Designing a minibinder for a Nitrospirota HEAT repeat protein

The starting design is an 88-residue minibinder that rests its second and fourth helices against a mostly helical face of the target, a HEAT repeat domain-containing protein from a Nitrospirota bacterium. Every structure and binding effect described here is computed, and none is measured.

Target, possibly one domain of the protein: MSLEKLLEDLGGSIGMMRINAAKELGKLGNKSAAGPLLNALKDTNQSVRSNAAYSLAELGASESIQPLILALDDSDDRVRKSAAKALGMLKAKQAVAPLIKATQDPAASVRKCAARSLGQIGDHSALAVLEKACHDPDFFVAKQAQEALRSISS

Starting design: SKQELLDELAEEVEEAAREFFENDEQDIADFLEGLKIMVAQSGVKLDDKVAKVIAEAVRKLLKEYPPDNAETVVEEAIKQAKKFAGEQ

Predicted structure:
Amino acid sequence: MSLEKLLEDLGGSIGMMRINAAKELGKLGNKSAAGPLLNALKDTNQSVRSNAAYSLAELGASESIQPLILALDDSDDRVRKSAAKALGMLKAKQAVAPLIKATQDPAASVRKCAARSLGQIGDHSALAVLEKACHDPDFFVAKQAQEALRSISS
Amino acid sequence: SKQELLDELAEEVEEAAREFFENDEQDIADFLEGLKIMVAQSGVKLDDKVAKVIAEAVRKLLKEYPPDNAETVVEEAIKQAKKFAGEQ
Repeated sequence: MSLEKLLEDLGGSIGMMRINAAKELGKLGNKSAAGPLLNALKDTNQSVRSNAAYSLAELGASESIQPLILALDDSDDRVRKSAAKALGMLKAKQAVAPLIKATQDPAASVRKCAARSLGQIGDHSALAVLEKACHDPDFFVAKQAQEALRSISS
Repeated sequence: SKQELLDELAEEVEEAAREFFENDEQDIADFLEGLKIMVAQSGVKLDDKVAKVIAEAVRKLLKEYPPDNAETVVEEAIKQAKKFAGEQ
């Protein structure tokens, strides 16, 4: 599907078409979609916001870092998860403090992605929080925190 | 061997994991590795029949009962496998 058609769908009134377009624009890899995807971070539909967050990281859109930090406070846990993951993919050092906070998110999937992303960013200021996260009651969060510690310490 | 059964179990549930995690390769890999570790540490006696019970439970739970964390899926699948093994 063409860039122009996907951008039209992203700006349209049909929720499912916006959801699909937000995802496919990331796969397409054309950086000119970054602006429209930034607008999609404010979409009323949480699946559009989640896909937009991930797609911005797939595009390497560093201008999305501050909007993605804001998305770490989204009401929907899937959006918070995607934002945490996206910030790690972008290696966003500005996101270290917000991601440290996200390691205490009520959703295990968000805590896991926050720990993974802190490991990907590699800032040593996260070591103490990651050591604590190694004892998270969720098996997958604890495992990811251990892997993140090894990544930073290597 | 036990490791072969664990690897086959992970293979049996991979498609369901791809669907649940929306083809996120890192999330899928994390889930499959975690599944093998949790099953190995569970104390359940793993054989071909038990592995099939676990695989079927994981596939069903990922499809019908999408929890906010994957640990619940694995814990419930192990619980079903222990019940099955105790009935043998």

Binder D24, D27 and D30 form salt bridges with a basic patch made of target K81, K85, K112 and R116. Binder F31, I37, M38, A70 and E71 gather around target F139 and F140. Below, target residues are marked as such, and all others are the binder's. Each variant is built on and compared with the baseline, the best design so far.

1. Q: In helix 2, D27 forms salt bridges with target K81, K112 and R116, and M38 lies against target F139 and F140. Loop residue N69 has no steady contact. What does D27R+M38D+N69W do?
A: Computed binding goes down sharply, and no reliable pose emerges. Arginine brings positive charge to a positive patch, and aspartate puts a charge against aromatic rings. Either could be costly, but their effects cannot be separated from each other or from N69W.

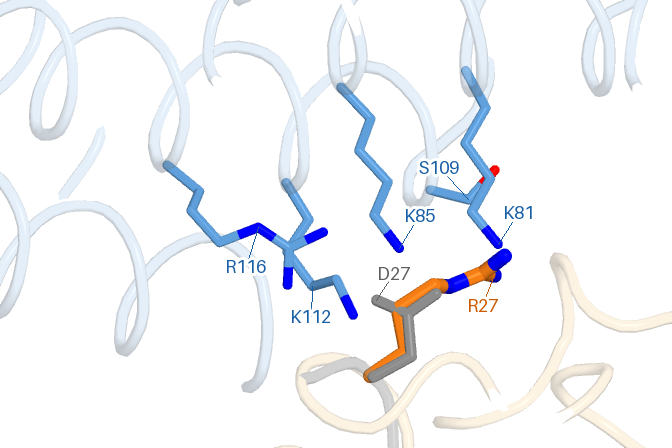
D27R laid onto the earlier design's pose near target K81, K85, K112 and R116, with the old side chain gray, the new one orange and target residues blue. Throughout, dashed lines are the polar contacts of just the one model drawn; the text goes by what most predictions agree on, which may be fewer bonds.

2. Q: D30, in helix 2, pairs with target K112 and R116, though it also sits near the like-charged target E147. How does D30Y fare?
A: The calculation strongly disfavors it and cannot place the binder with confidence. Tyrosine removes the repulsion, but losing the salt bridges and adding bulk probably matter more.

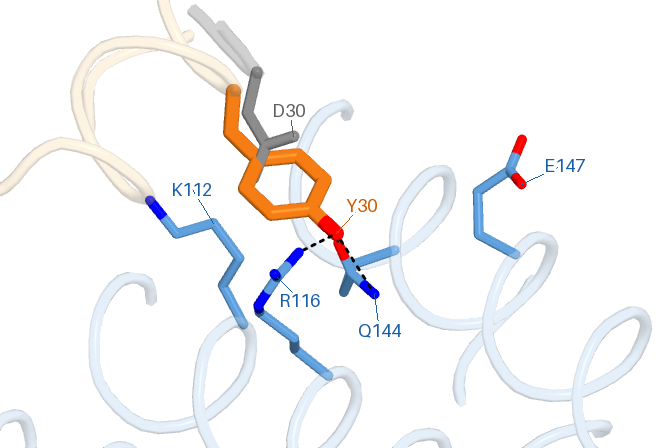
D30Y with target K112, R116, Q144 and E147.

3. Q: D27E keeps the charge facing target K81, K112 and R116 and lengthens the side chain by one carbon. What follows?
A: By the model, this variant is far less likely to bind, and its pose is uncertain. Charge alone seems insufficient here: the shorter aspartate may hold its carboxylate just where the basic side chains converge.

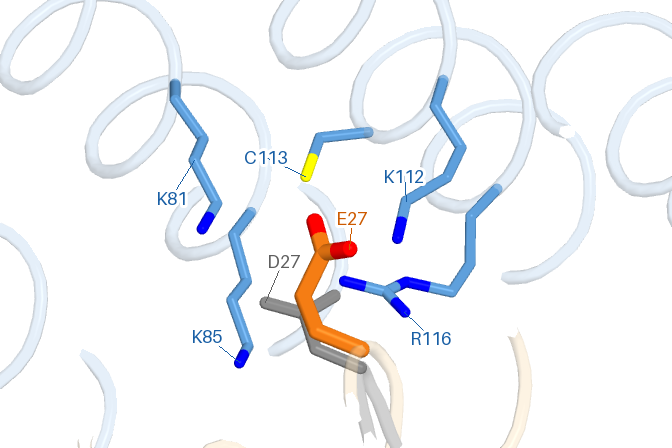
D27E laid onto the earlier design's pose, with target K81, K112 and R116.

4. Q: D30 bridges to target K112 and R116, G34 in the same helix grazes target F139 and F140, and N69 has no lasting contact. What about D30T+G34W+N69Y?
A: It is heavily disfavored by the calculation, with no dependable pose. Threonine gives up the charge, and tryptophan may not fit where glycine lets the helix approach the rings. This variant cannot apportion the loss.

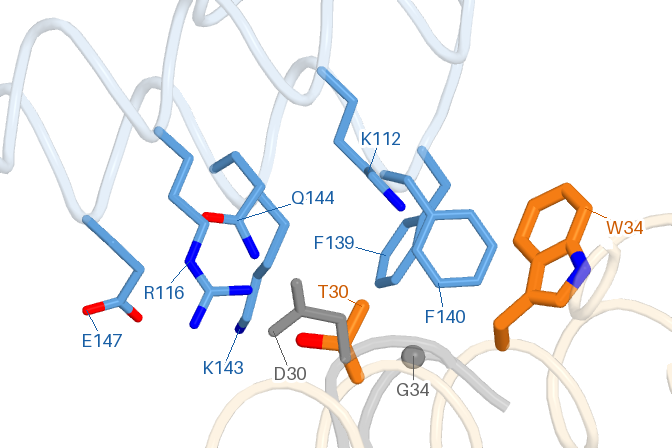
D30T+G34W with target K112, R116, F139 and F140.

5. Q: M38 rests on target F139 and F140. What is the effect of M38V, which keeps the position hydrophobic?
A: Computed binding falls steeply, and the model settles on no clear pose. Short, branched valine probably cannot reach across the rings as flexible methionine does, and it suits a helix less well.

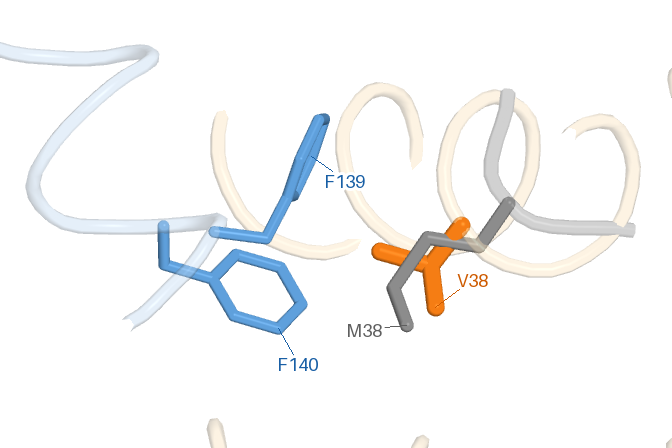
M38V with target F139 and F140.

6. Q: How does D30T do alone, replacing the aspartate that pairs with target K112 and R116?
A: The variant is less likely to bind, by the model, and again lacks a trustworthy pose. Since both a small and a large neutral residue lose ground here, the negative charge appears to matter. The milder drop than in variant 4 suggests that G34W, N69Y or both added harm there.

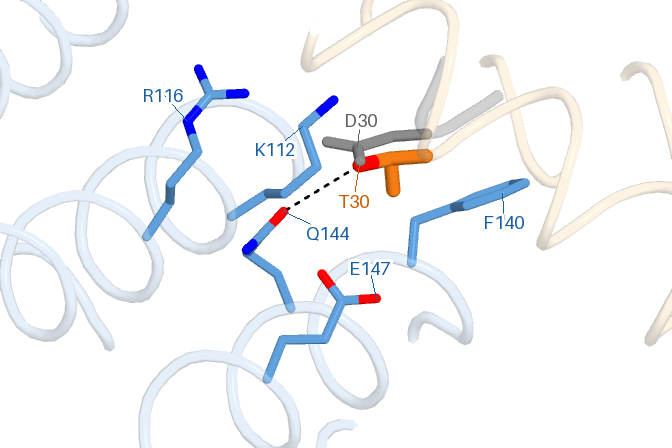
D30T with target K112, R116 and E147.

7. Q: E71, in helix 4, lies against target D138, F139 and F140 and hydrogen-bonds to the backbone of target F139. It shares the negative charge of target D138. What does E71Q do?
A: Computed binding goes up greatly, and this variant becomes the baseline. Q71 hydrogen-bonds to the backbone of target P137 as well as F139, and still touches target D138 and F140. The neutral amide probably helps by ending the repulsion and offering a hydrogen-bond donor. Elsewhere, D30 is no longer close to target E147.

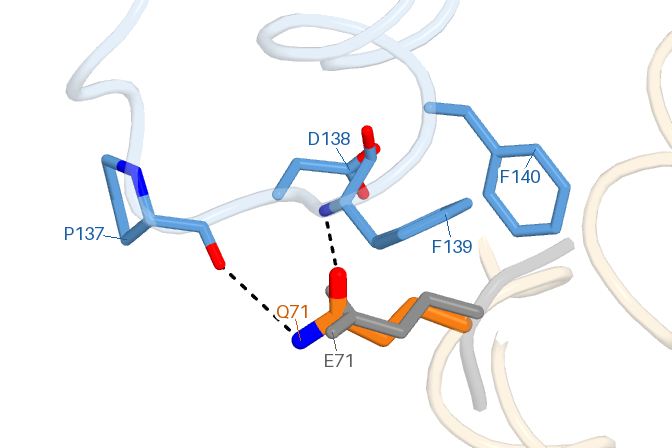
E71Q with target P137, D138, F139 and F140.

8. Q: In helix 4, A70 sits against target F140, V74 brushes the same ring, and Q71 bonds to the backbone of target P137 and F139. How does A70F+Q71G+V74S compare?
A: The model finds it much less likely to bind and offers no firm pose. Glycine removes the amide and may loosen the helix, while phenylalanine may crowd a space that fits alanine. No one substitution can be singled out.

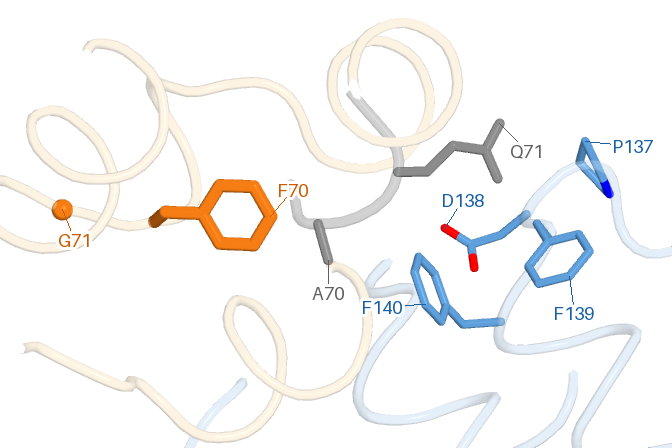
A70F+Q71G laid onto the earlier design's pose, with target P137, D138, F139 and F140.

9. Q: Loop residue D24 pairs with target K85, and E33 in helix 2 just reaches target K143. In the baseline, loop residue D68 lies against target A107 and A108, near the like-charged target D77. It hydrogen-bonds to target S109 and to the backbone of target A108 and S109. What comes of D24N+E33Q+D68E?
A: A large fall in computed binding follows, leaving the pose unresolved. D24N forfeits a salt bridge, and D68E may overshoot a close-fitting hydrogen-bond site, though neither is tested alone.

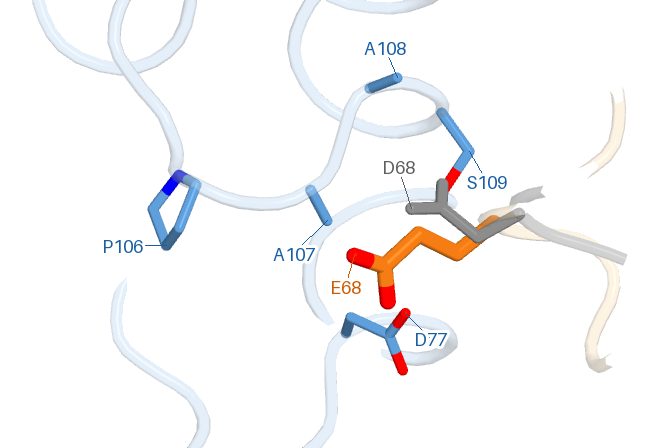
D68E with target D77, A107, A108 and S109.

10. Q: E33 makes only glancing contact with target K143. What happens when E33R reverses its charge?
A: Computed binding is about unchanged, and the baseline stays. R33 forms a salt bridge with target E147, while I37 loses its packing against target K143. The two changes may offset each other.

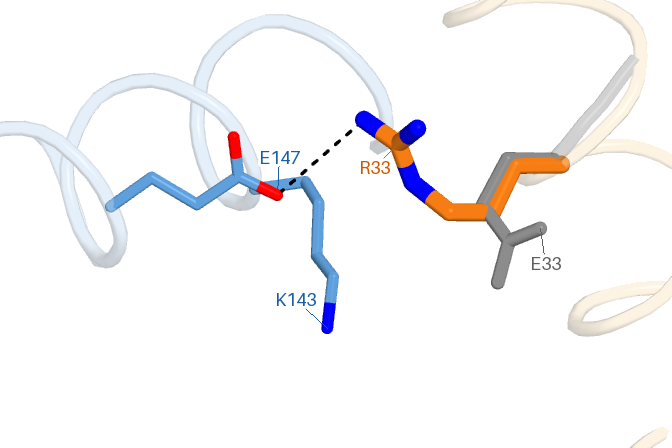
E33R with target K143 and E147.

11. Q: D27 now bridges to target K81 and K112, D30 bridges to target K112 and R116, and D68 bonds to target A108 and S109. What does D27W+D30V+D68I do?
A: The calculation disfavors it by a wide margin and yields no credible pose. These hydrophobic side chains can form neither salt bridges nor the aspartates' hydrogen bonds, and their combined loss is the likely cause.

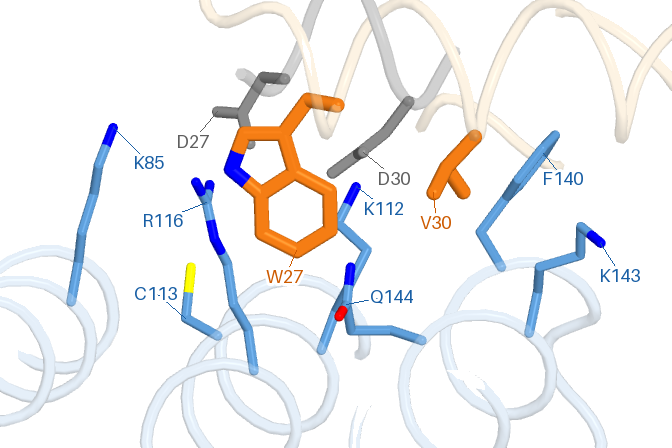
D27W+D30V with target K85, K112 and R116.

12. Q: E33S puts a small, neutral residue where glutamate skims target K143. What is the result?
A: The variant is about as likely to bind as the baseline, by the model, and is not kept. S33 also only skims target K143. With acidic, basic and neutral residues faring alike, this position seems to contribute little.

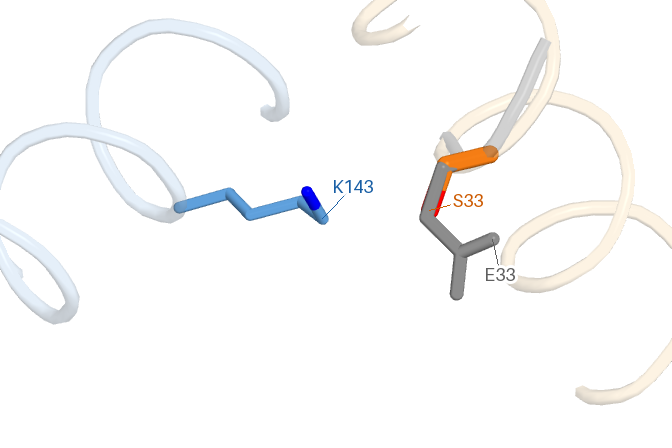
E33S with target K143.

13. Q: D48 and R59, in helix 3, have no steady target contact. Q71 touches target D138 and F140 and bonds to the backbone of target P137 and F139. How does D48E+R59M+Q71N fare?
A: It is favored by the calculation, and all three substitutions enter the baseline. N71 keeps the packing and the bond to target F139 but loses the bond to target P137, while E48 and M59 stay off the interface. The contacts do not explain the gain, which could come from any of the three.

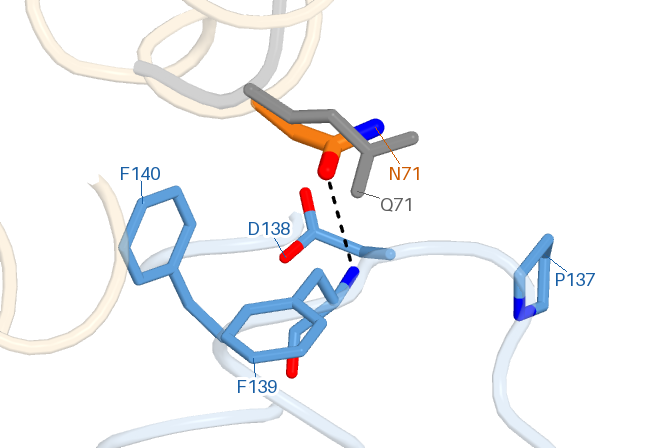
Q71N with target P137, D138, F139 and F140.

14. Q: In helix 2, Q26 leans on target R116 and L35 grazes target F140. N71 touches target D138 and F140 and bonds to the backbone of target F139. What about Q26H+L35Y+N71Q?
A: Computed binding drops a long way. H26 hardly touches target R116, Y35 still only grazes target F140, and Q71 regains its bond to target P137. D27 picks up target K85, while D30 trades target R116 for K143 and comes near target E147 again. Glutamine served well at position 71 earlier, so Q26H or L35Y may be unsettling helix 2, although this is not isolated.

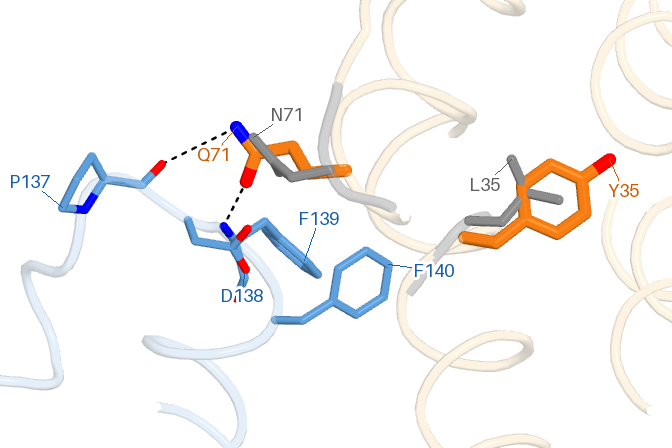
L35Y+N71Q with target P137, D138, F139 and F140.

15. Q: D24 pairs with target K85, L35 lightly touches target F140, and D68 nestles against target A107 and A108, bonding to target A108 and S109. What does D24E+L35I+D68E do?
A: By the model, it is far less likely to bind. E24 keeps the salt bridge, and I35 loses its slight contact. E68 loses the packing and hydrogen bonds yet remains near the like-charged target D77. That makes D68E the leading suspect, consistent with variant 9, though the other substitutions may contribute.

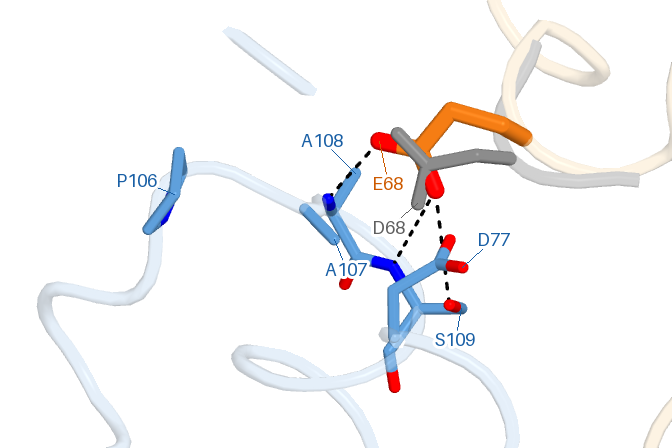
D68E with target D77, A107, A108 and S109.

The best design overall is variant 13, which differs from the start by D48E+R59M+E71N. The calculation favors it strongly over the starting design and predicts its interface with confidence.

Final design: SKQELLDELAEEVEEAAREFFENDEQDIADFLEGLKIMVAQSGVKLDEKVAKVIAEAVMKLLKEYPPDNANTVVEEAIKQAKKFAGEQ

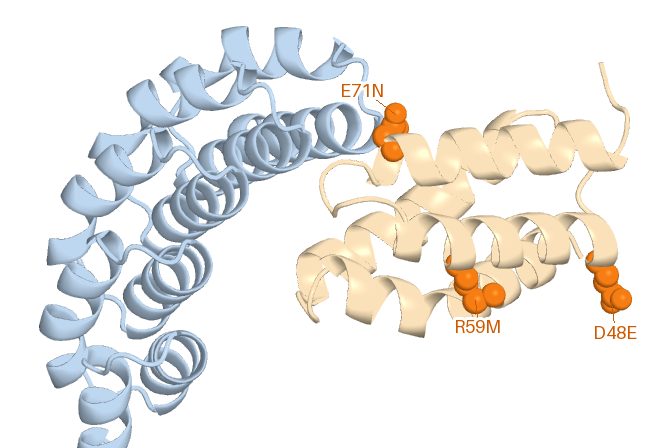
The whole final complex, with the target pale blue, the binder pale orange and side chains that differ from the start as orange spheres.

For this target, the predictions favor acidic side chains facing the basic patch, particularly aspartate at binder positions 27 and 30, with D24 pairing with target K85 and Q26 lying against target R116. Around target F139 and F140, they favor the hydrophobic packing of F31, I37, M38 and A70, with methionine preferred to valine at 38. Position 71 does best with a neutral amide that can bond to the target backbone beside target D138. Aspartate at 68 appears to suit target A108 and S109, though it is only changed alongside other residues. Position 33 is tolerant.

The predictions argue against a negative charge at 71, a neutral residue at 30 and a longer acid at 27. Less certainly, they also discourage lengthening D68 or adding bulky rings at 34, 35 and 70.